# Redesigning a nanobody against RimM

The target is the 16S rRNA processing protein RimM from Bacillota.

Target sequence: MDKITIIRRIKVKAIVTERLKQELVQQIQEGIKKMEMELSFLEQRNKKALTELTLKASPQVQAVREQFEWEKKKREEGKATLLEQLKKINVLEEGQEVLQGEVEGPVEIKLGDSWDGVLDKEIVIKDGVVVNIR

Starting nanobody, numbered sequentially along the chain: QVQLQESGGGLVQAGGSLRLSCAVSGITASTYAMYWYRQAPGKQRELVAIILLYDFTIYADSAKGRFTISRDNTKNTVYLQMDNLKPEDTAVYYCNAFRRGRSYWGQGTQVTVSS

Structure prediction before any mutation:
């Protein structure tokens, strides 16, 4: 028996390109818009609820107002996190490799193979195309 | 039909760990921004973590250093590894897929962290 097939998780790395950066920027911008929409719905709902409780002179008005402030703050924090990441994406150096994730599949091991080569096998992609298998 | 199904929640002692899974069907998770949110009792949902194209990850401050989002594209599944859990992490955790204005949500999984 000169070879055996095993199942391995193989690292997938992507080369940073202008296209990659633009795709990430678009996803982050879509996430910012998502947070803004969620905040807008929250504010509309909470304004309606506070008006109803105030008209009833409910003792719970202050507690609901505090919950609204917490919810608004958490949404604003989420948006700020996305804005900060947008800056980090824009300064990624083109040509560097970033870990994209892993895939699982069969790997053939033969007599004479480097064991470290088996353990460290990688796929490199550039703009959706496999450009290196090492 | 698009479905997101969370699992892996439960009761855990403070300082412990849990791994949440979000099994995705009807879409390819790797082409979406995948989010984890949580909703504590009496609160609205808050962002926990995001995984984007090329597995770029973003964490809310409450999750940094303790939680790890990841994705297995062969299983179309997103994970949230939660370590060093605290009672304030008690919440229902939701998976969300978002792309071009389309949003899909799971039903959530309960995480309870006791003192």
């Amino acid at each position: 028996m000169d070879k055996i097939t095993i199942i391995r998780r193989i690292k997938v790395k992507a080369i940073v390109t202008e296209r990659l950066k633009q795709e990430l920027v678009q996803q982050i911008q879509e996430g910012i818009k998502k947070m803004e929409m969620e905040l807008s719905f929250l504010e509309q709902r909470n304004k309606k609820a506070l008006t109803e409780l105030t008209l009833k002179a409910s003792p719970q008005v202050q507690a609901v107002r505090e919950q609204f402030e917490w919810e608004k703050k958490k949404r604003e924090e989420g948006k700020a996190t996305l804005l900060e990441q947008l800056k980090k994406i824009n300064v990624l150096e083109e040509g560097q490799e970033v870990l994209q994730g892993e895939v699982e599949g069969p790997v053939e091991i033969k007599l004479g193979d480097s064991w470290d080569g088996v353990l460290d096998k990688e796929i490199v992609i550039k703009d959706g195309v496999v450009v290196n298998i090492r | 039909q698009v479905q997101l199904q969370e699992s892996g929640g439960g009761l855990v002692q403070a300082g412990g760990s849990l791994r949440l899974s979000c099994a995705v069907s009807g879409i390819t998770a790797s082409t979406y921004a995948m989010y984890w949110y949580r909703q504590a009792p009496g609160k609205q949902r808050e962002l926990v973590a995001i995984i984007l194209l090329y597995d770029f990850t973003i964490y809310a401050d409450s999750a940094k250093g303790r939680f790890t989002i990841s994705r297995d594209n062969t299983k179309n599944t997103v994970y949230l590894q939660m370590d060093n859990l605290k009672p304030e992490d008690t919440a229902v955790y939701y998976c969300n897929a978002f792309r071009r204005g389309r949003s899909y949500w799971g039903q959530g999984t309960q995480v309870t962290v006791s003192s």

All structures and binding effects here are computer predictions, not measurements.

Round 1. With A33E in CDR1, predicted affinity falls relative to the starting design, which remains the incumbent. The alanine only grazes target Q27. Glutamate rests against that residue, but it also brings a negative charge close to target E30, and the repulsion plausibly outweighs the added contact.

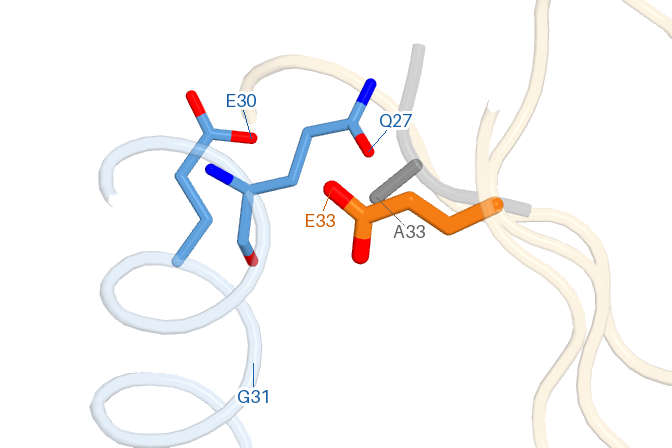
A33E near target Q27, E30 and G31, with the old side chain in gray, the new one in orange and target residues in blue. These views use one predicted model apiece and draw its polar contacts as dashes; the text follows the consensus of the predictions, so the two can differ.

Round 2. For the D55N variant in CDR2, modelled binding strength grows. Aspartate lies against target Q100 and hydrogen bonds to the backbone of G101, whereas asparagine bonds to the backbone of L99 and Q100 on the same strand. An amide can donate hydrogen bonds as well as accept them, which may suit this stretch of backbone. Binder T74 also gains contact with target R9, and D55N joins the incumbent.

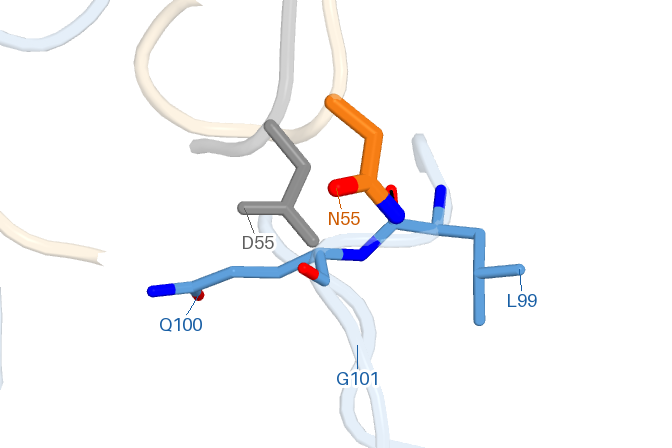
D55N beside target L99, Q100 and G101.

Round 3. R102A in CDR3 is predicted to be roughly neutral for binding. Neither arginine nor alanine makes a lasting contact with RimM, which probably explains why losing a long, charged side chain matters so little. The incumbent is unchanged.

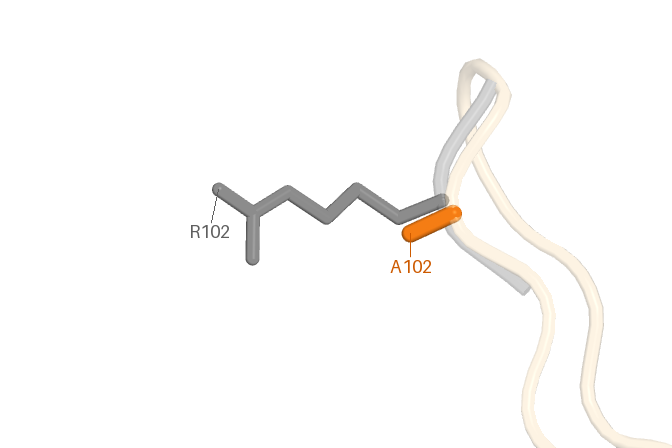
R102A, with no target residue near enough to show.

Round 4. Against the incumbent, the combination of Y35F in CDR1 with Y54L and T57V in CDR2 is expected to lose heavily on binding. Binder F35 still meets target K34 and adds G31. L54 keeps hydrophobic contact with target L20 and L24 but gives up the tyrosine's hydrogen bond to E23, while V57 loses a faint touch on target Q85. Hydrogen bonds from binder Y37 to target K34 and from binder N55 to target L99 also disappear. Lost polar contacts may be the cost, though no single mutation can be blamed.

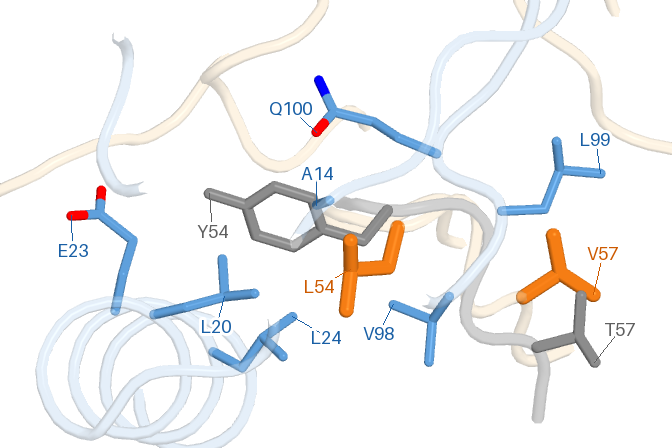
Y54L and T57V with target A14, L20, E23, L24 and V98 to Q100.

Round 5. After Y35F, Y54G and F56V, computed affinity drops far below the incumbent's. Binder Y35 normally leans on target K34, and the rings of Y54 and F56 cover a hydrophobic target patch that includes L20, L24, I89 and V98. Stripping both CDR2 rings could leave that patch poorly covered, but the variant cannot be placed reliably on RimM, so its contacts are unknown.

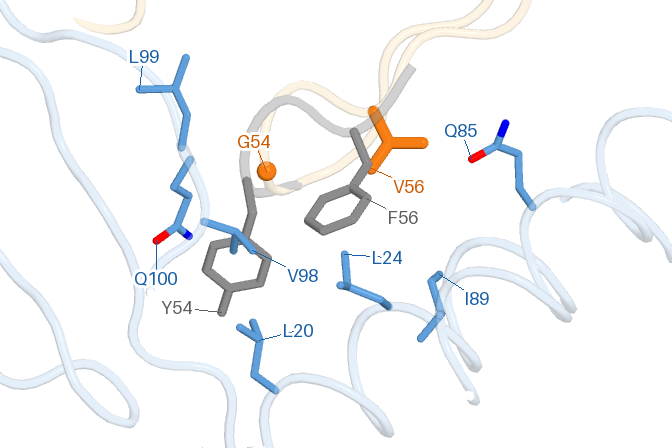
Y54G and F56V with target residues including L20, L24, I89 and V98.

Round 6. For the CDR2 variant carrying N55K, I58A and Y59K, predicted binding strength shrinks sharply. The mutations remove the amide that bonds to the target strand, an isoleucine lying on target L82 and Q85, and a tyrosine that skims target T81. The resulting complex is too uncertain to show what the replacements do or which matters most. The incumbent still carries only D55N.

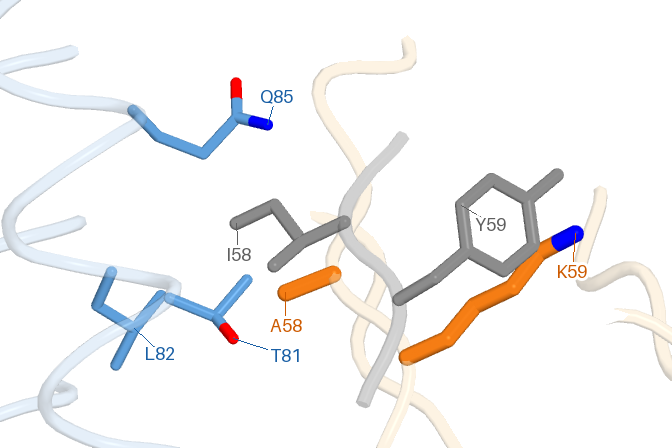
I58A and Y59K near target T81, L82 and Q85.

Round 7. Y35L is a predicted loss for binding and is set aside. Tyrosine rests against target K34, while leucine finds no stable partner. Binder R45 and N55 also lose hydrogen bonds to target R75 and L99, respectively. An aromatic ring offers lysine a broad face to lie along, and the shorter leucine apparently cannot stand in for it.

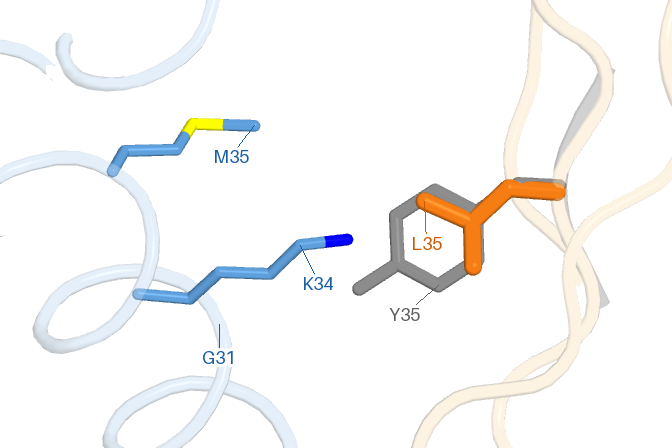
Y35L facing target G31, K34 and M35.

Round 8. Set against the incumbent, Y54F and T57S together with F98Y in CDR3 likely lose on binding in the model. Binder F54 touches target L20 and E23, but lacks the hydrogen bond to E23 and the contacts with A14, L24 and Q100. Position 57 trades a light touch on target Q85 for one on Q100, and Y98 keeps target E30 and K34 as partners. Position 54 changes most visibly of the three, but its share of the loss is not isolated. None is kept.

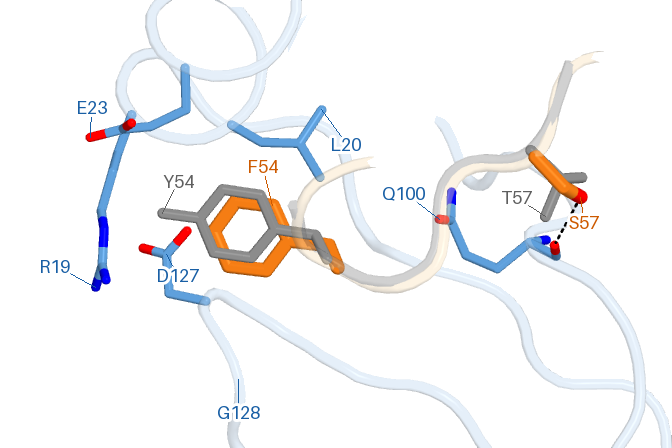
Y54F and T57S near target R19, L20, E23 and Q100, with the old binder overlaid on the new pose.

Round 9. Following Y54S, predicted affinity rises above the incumbent's. Serine gives up the tyrosine's hydrophobic contacts and its bond to target E23, and instead hydrogen bonds to target Q27 through both side chain and backbone. The nanobody shifts as well: binder L47 moves from target M35 to G78, binder Q44 meets target W70, and binder I58 reaches target I28. The benefit may come from this new seating as much as from the local bonds. Y54S joins D55N in the incumbent.

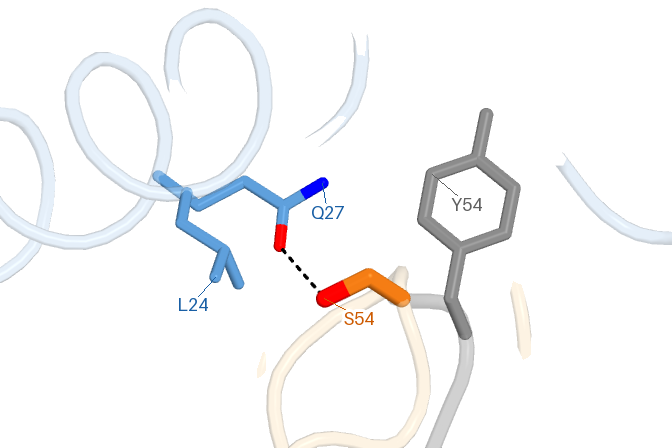
Y54S beside target L24 and Q27, with the old binder overlaid on the new pose.

Round 10. For the F98L variant, computed binding strength shrinks greatly, so F98 stays. Leucine touches the same target residues as phenylalanine, E30 and K34, but the nanobody moves. Binder Y35 leaves target K34, and the recently gained contacts with target W70 and G78 vanish, although CDR2 picks up others. The flat ring may help hold the wider interface in position.

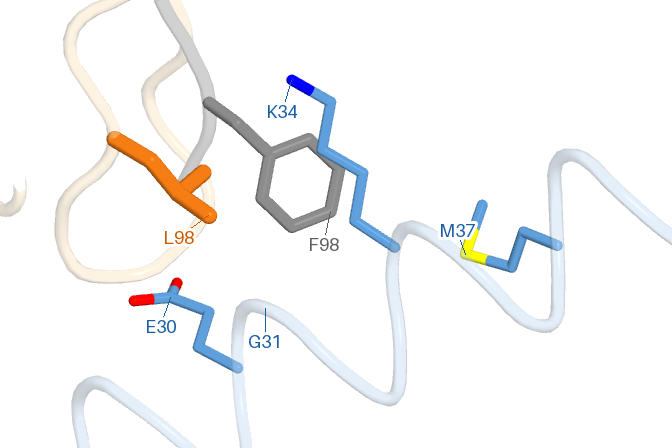
F98L against target E30, G31, K34 and M37.

Round 11. I50T in CDR2 is a large loss for modelled binding and is dropped. Isoleucine sits against L82 on a target helix, whereas the smaller, more polar threonine makes no consistent contact. A few new contacts elsewhere do not compensate, suggesting that this hydrophobic pairing is valuable.

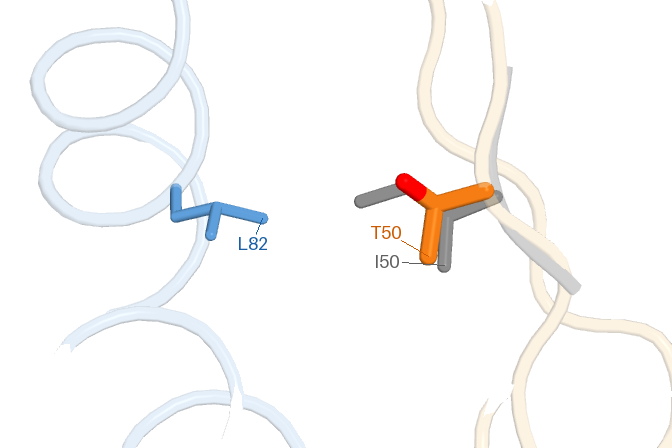
I50T opposite target L82.

Round 12. Compared with the incumbent, F56A is expected to lose on binding by a wide margin. The phenylalanine nestles among target A14, L20, L24, V98 and Q100, bridging helix and strand. With alanine, the only contact is a hydrogen bond between its backbone and that of target Q100. This seems a poor trade for so much buried hydrophobic surface, and F56 is retained.

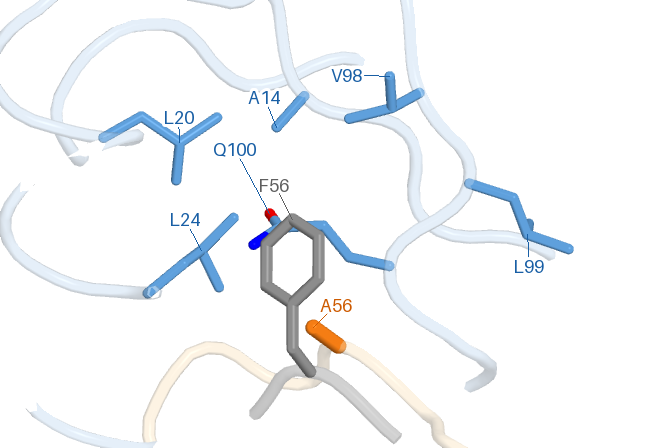
F56A among target A14, L20, L24 and V98 to Q100.

Round 13. With A29L, L53S and R102A, one in each CDR, predicted affinity increases over the incumbent. Binder positions 29 and 102 have no stable contact with RimM before or after. At position 53, a leucine that merely brushes target Q27 becomes a serine that hydrogen bonds to it. That bond is a tempting explanation, especially as R102A alone is about neutral in round 3, but the gain belongs to the set. All three enter the incumbent.

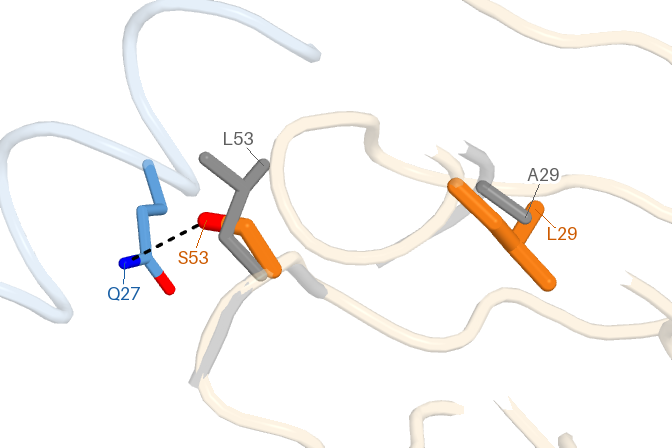
L53S and A29L, shown with target Q27.

Round 14. Against the new incumbent, S54R and Y59L plus G101L in CDR3 are predicted to lose badly on binding. Arginine forms a salt bridge with target E23 and a backbone hydrogen bond to Q100, but it abandons Q27 and approaches the target's positively charged R19. Binder L59 only skims target T81, as tyrosine does, and binder L101 settles onto target M37. Framework contacts with target K74, G78 and T81 are lost. Leaving Q27 may contribute to the drop, though the mutations are not separated here, and none is kept.

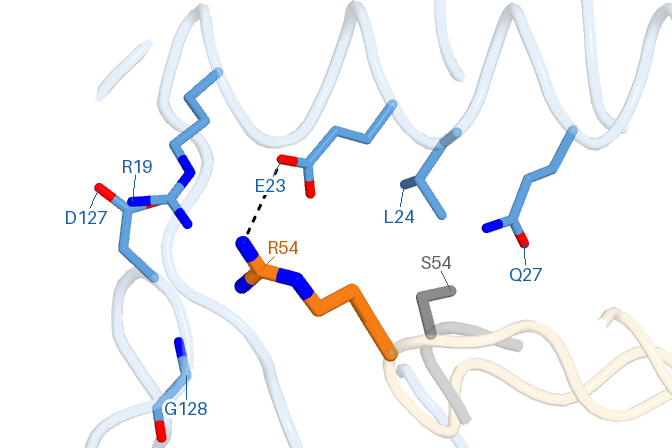
S54R with target residues including R19, E23, L24 and Q27.

Round 15. Following Y35W, F56Y and the CDR3 mutation S103A, modelled affinity decreases steeply, and the incumbent stands. Binder W35 keeps target K34 and M35 and adds G31. Y56 adds contact with target I89 and hydrogen bonds to Q85 and the Q100 backbone, while A103 loses only a slight touch on target K34. These local contacts do not explain the result. One possibility is that the larger rings unsettle the framework, which loses contacts with target W70, K74 and T81.

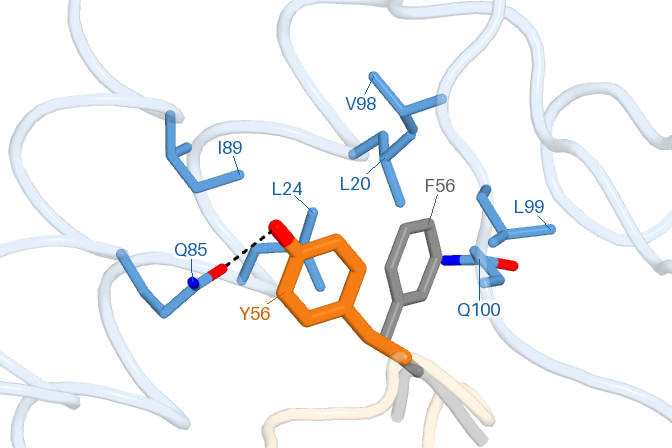
F56Y with target residues including L24, Q85, I89 and Q100.

Round 16. For the S103R variant, expected binding strength shrinks markedly. Serine is only just in reach of target K34, whereas arginine makes a salt bridge with target E38, and the backbone of binder S54 gains a bond to target Q100. Nothing in these contacts accounts for the drop, although a bulky positive group near target K34 could carry a cost. S103 stays.

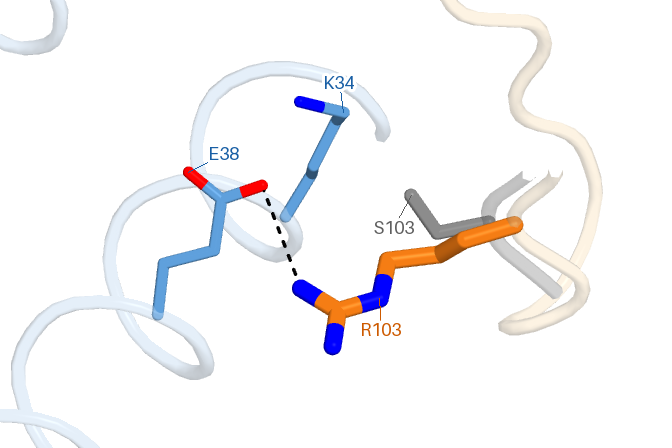
S103R near target K34 and E38.

Round 17. S54L is a large predicted loss for binding. Leucine lies against target L24 and bonds through its backbone to target Q100, but the serine's hydrogen bonds to Q27 are gone. Binder Q44 leaves target W70, and binder L47 slips from target G78 and T81 back to M35. This undoes much of the rearrangement in round 9, supporting the idea that serine favors a better seating of the whole nanobody.

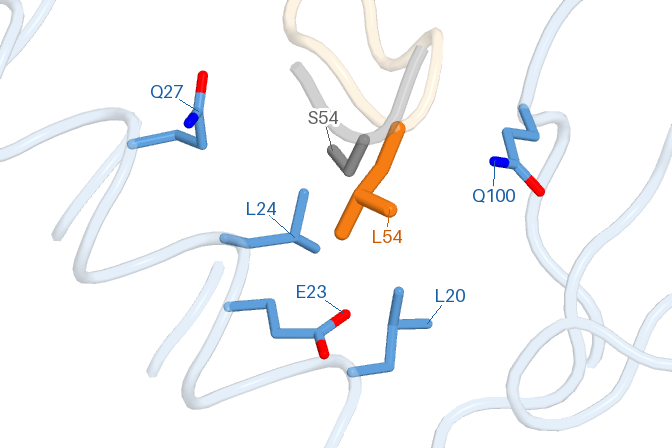
S54L with target L20, E23, L24, Q27 and Q100.

The best design is the incumbent from round 13, which carries A29L, L53S, Y54S, D55N and R102A. It is predicted to bind far better than the starting nanobody, and its interface is modelled with confidence.

Final sequence: QVQLQESGGGLVQAGGSLRLSCAVSGITLSTYAMYWYRQAPGKQRELVAIILSSNFTIYADSAKGRFTISRDNTKNTVYLQMDNLKPEDTAVYYCNAFRRGASYWGQGTQVTVSS

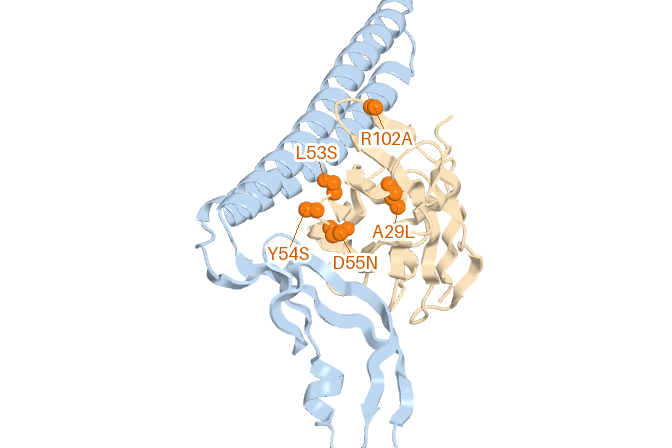
The final complex, with RimM in pale blue, the nanobody in pale orange and side chains that differ from the start as orange spheres.

So what does RimM want from a binder? Near target Q27, the predictions favor small side chains that can hydrogen bond. Serine beats both tyrosine and leucine at binder position 54, and serine at 53 reaches the same partner, though it is only tested alongside other mutations. Asparagine is preferred to aspartate at 55, a comparison made before the nanobody shifts; in the final complex, it is binder T57 that bonds to the target's Q100 backbone.

Around that polar spot, the predictions favor keeping the binder's hydrophobic and aromatic anchors: I50 on target L82, F56 on target L24 and Q100, Y35 on target K34 and M35, and F98 on target E30 and K34. A smaller side chain at any one of these weakens computed binding. The framework seems to matter too, since several poorer variants loosen the hold of binder Q44 and L47 on the target's helical surface from W70 to T81.

The predictions argue against a negative charge at binder position 33 beside target E30, against arginine at binder position 103, and against the combination that enlarges the rings at 35 and 56. On this surface, an added salt bridge or extra local packing is no guarantee of better predicted binding, and the favored design keeps its anchors, its bonds to target Q27 and its framework contacts together.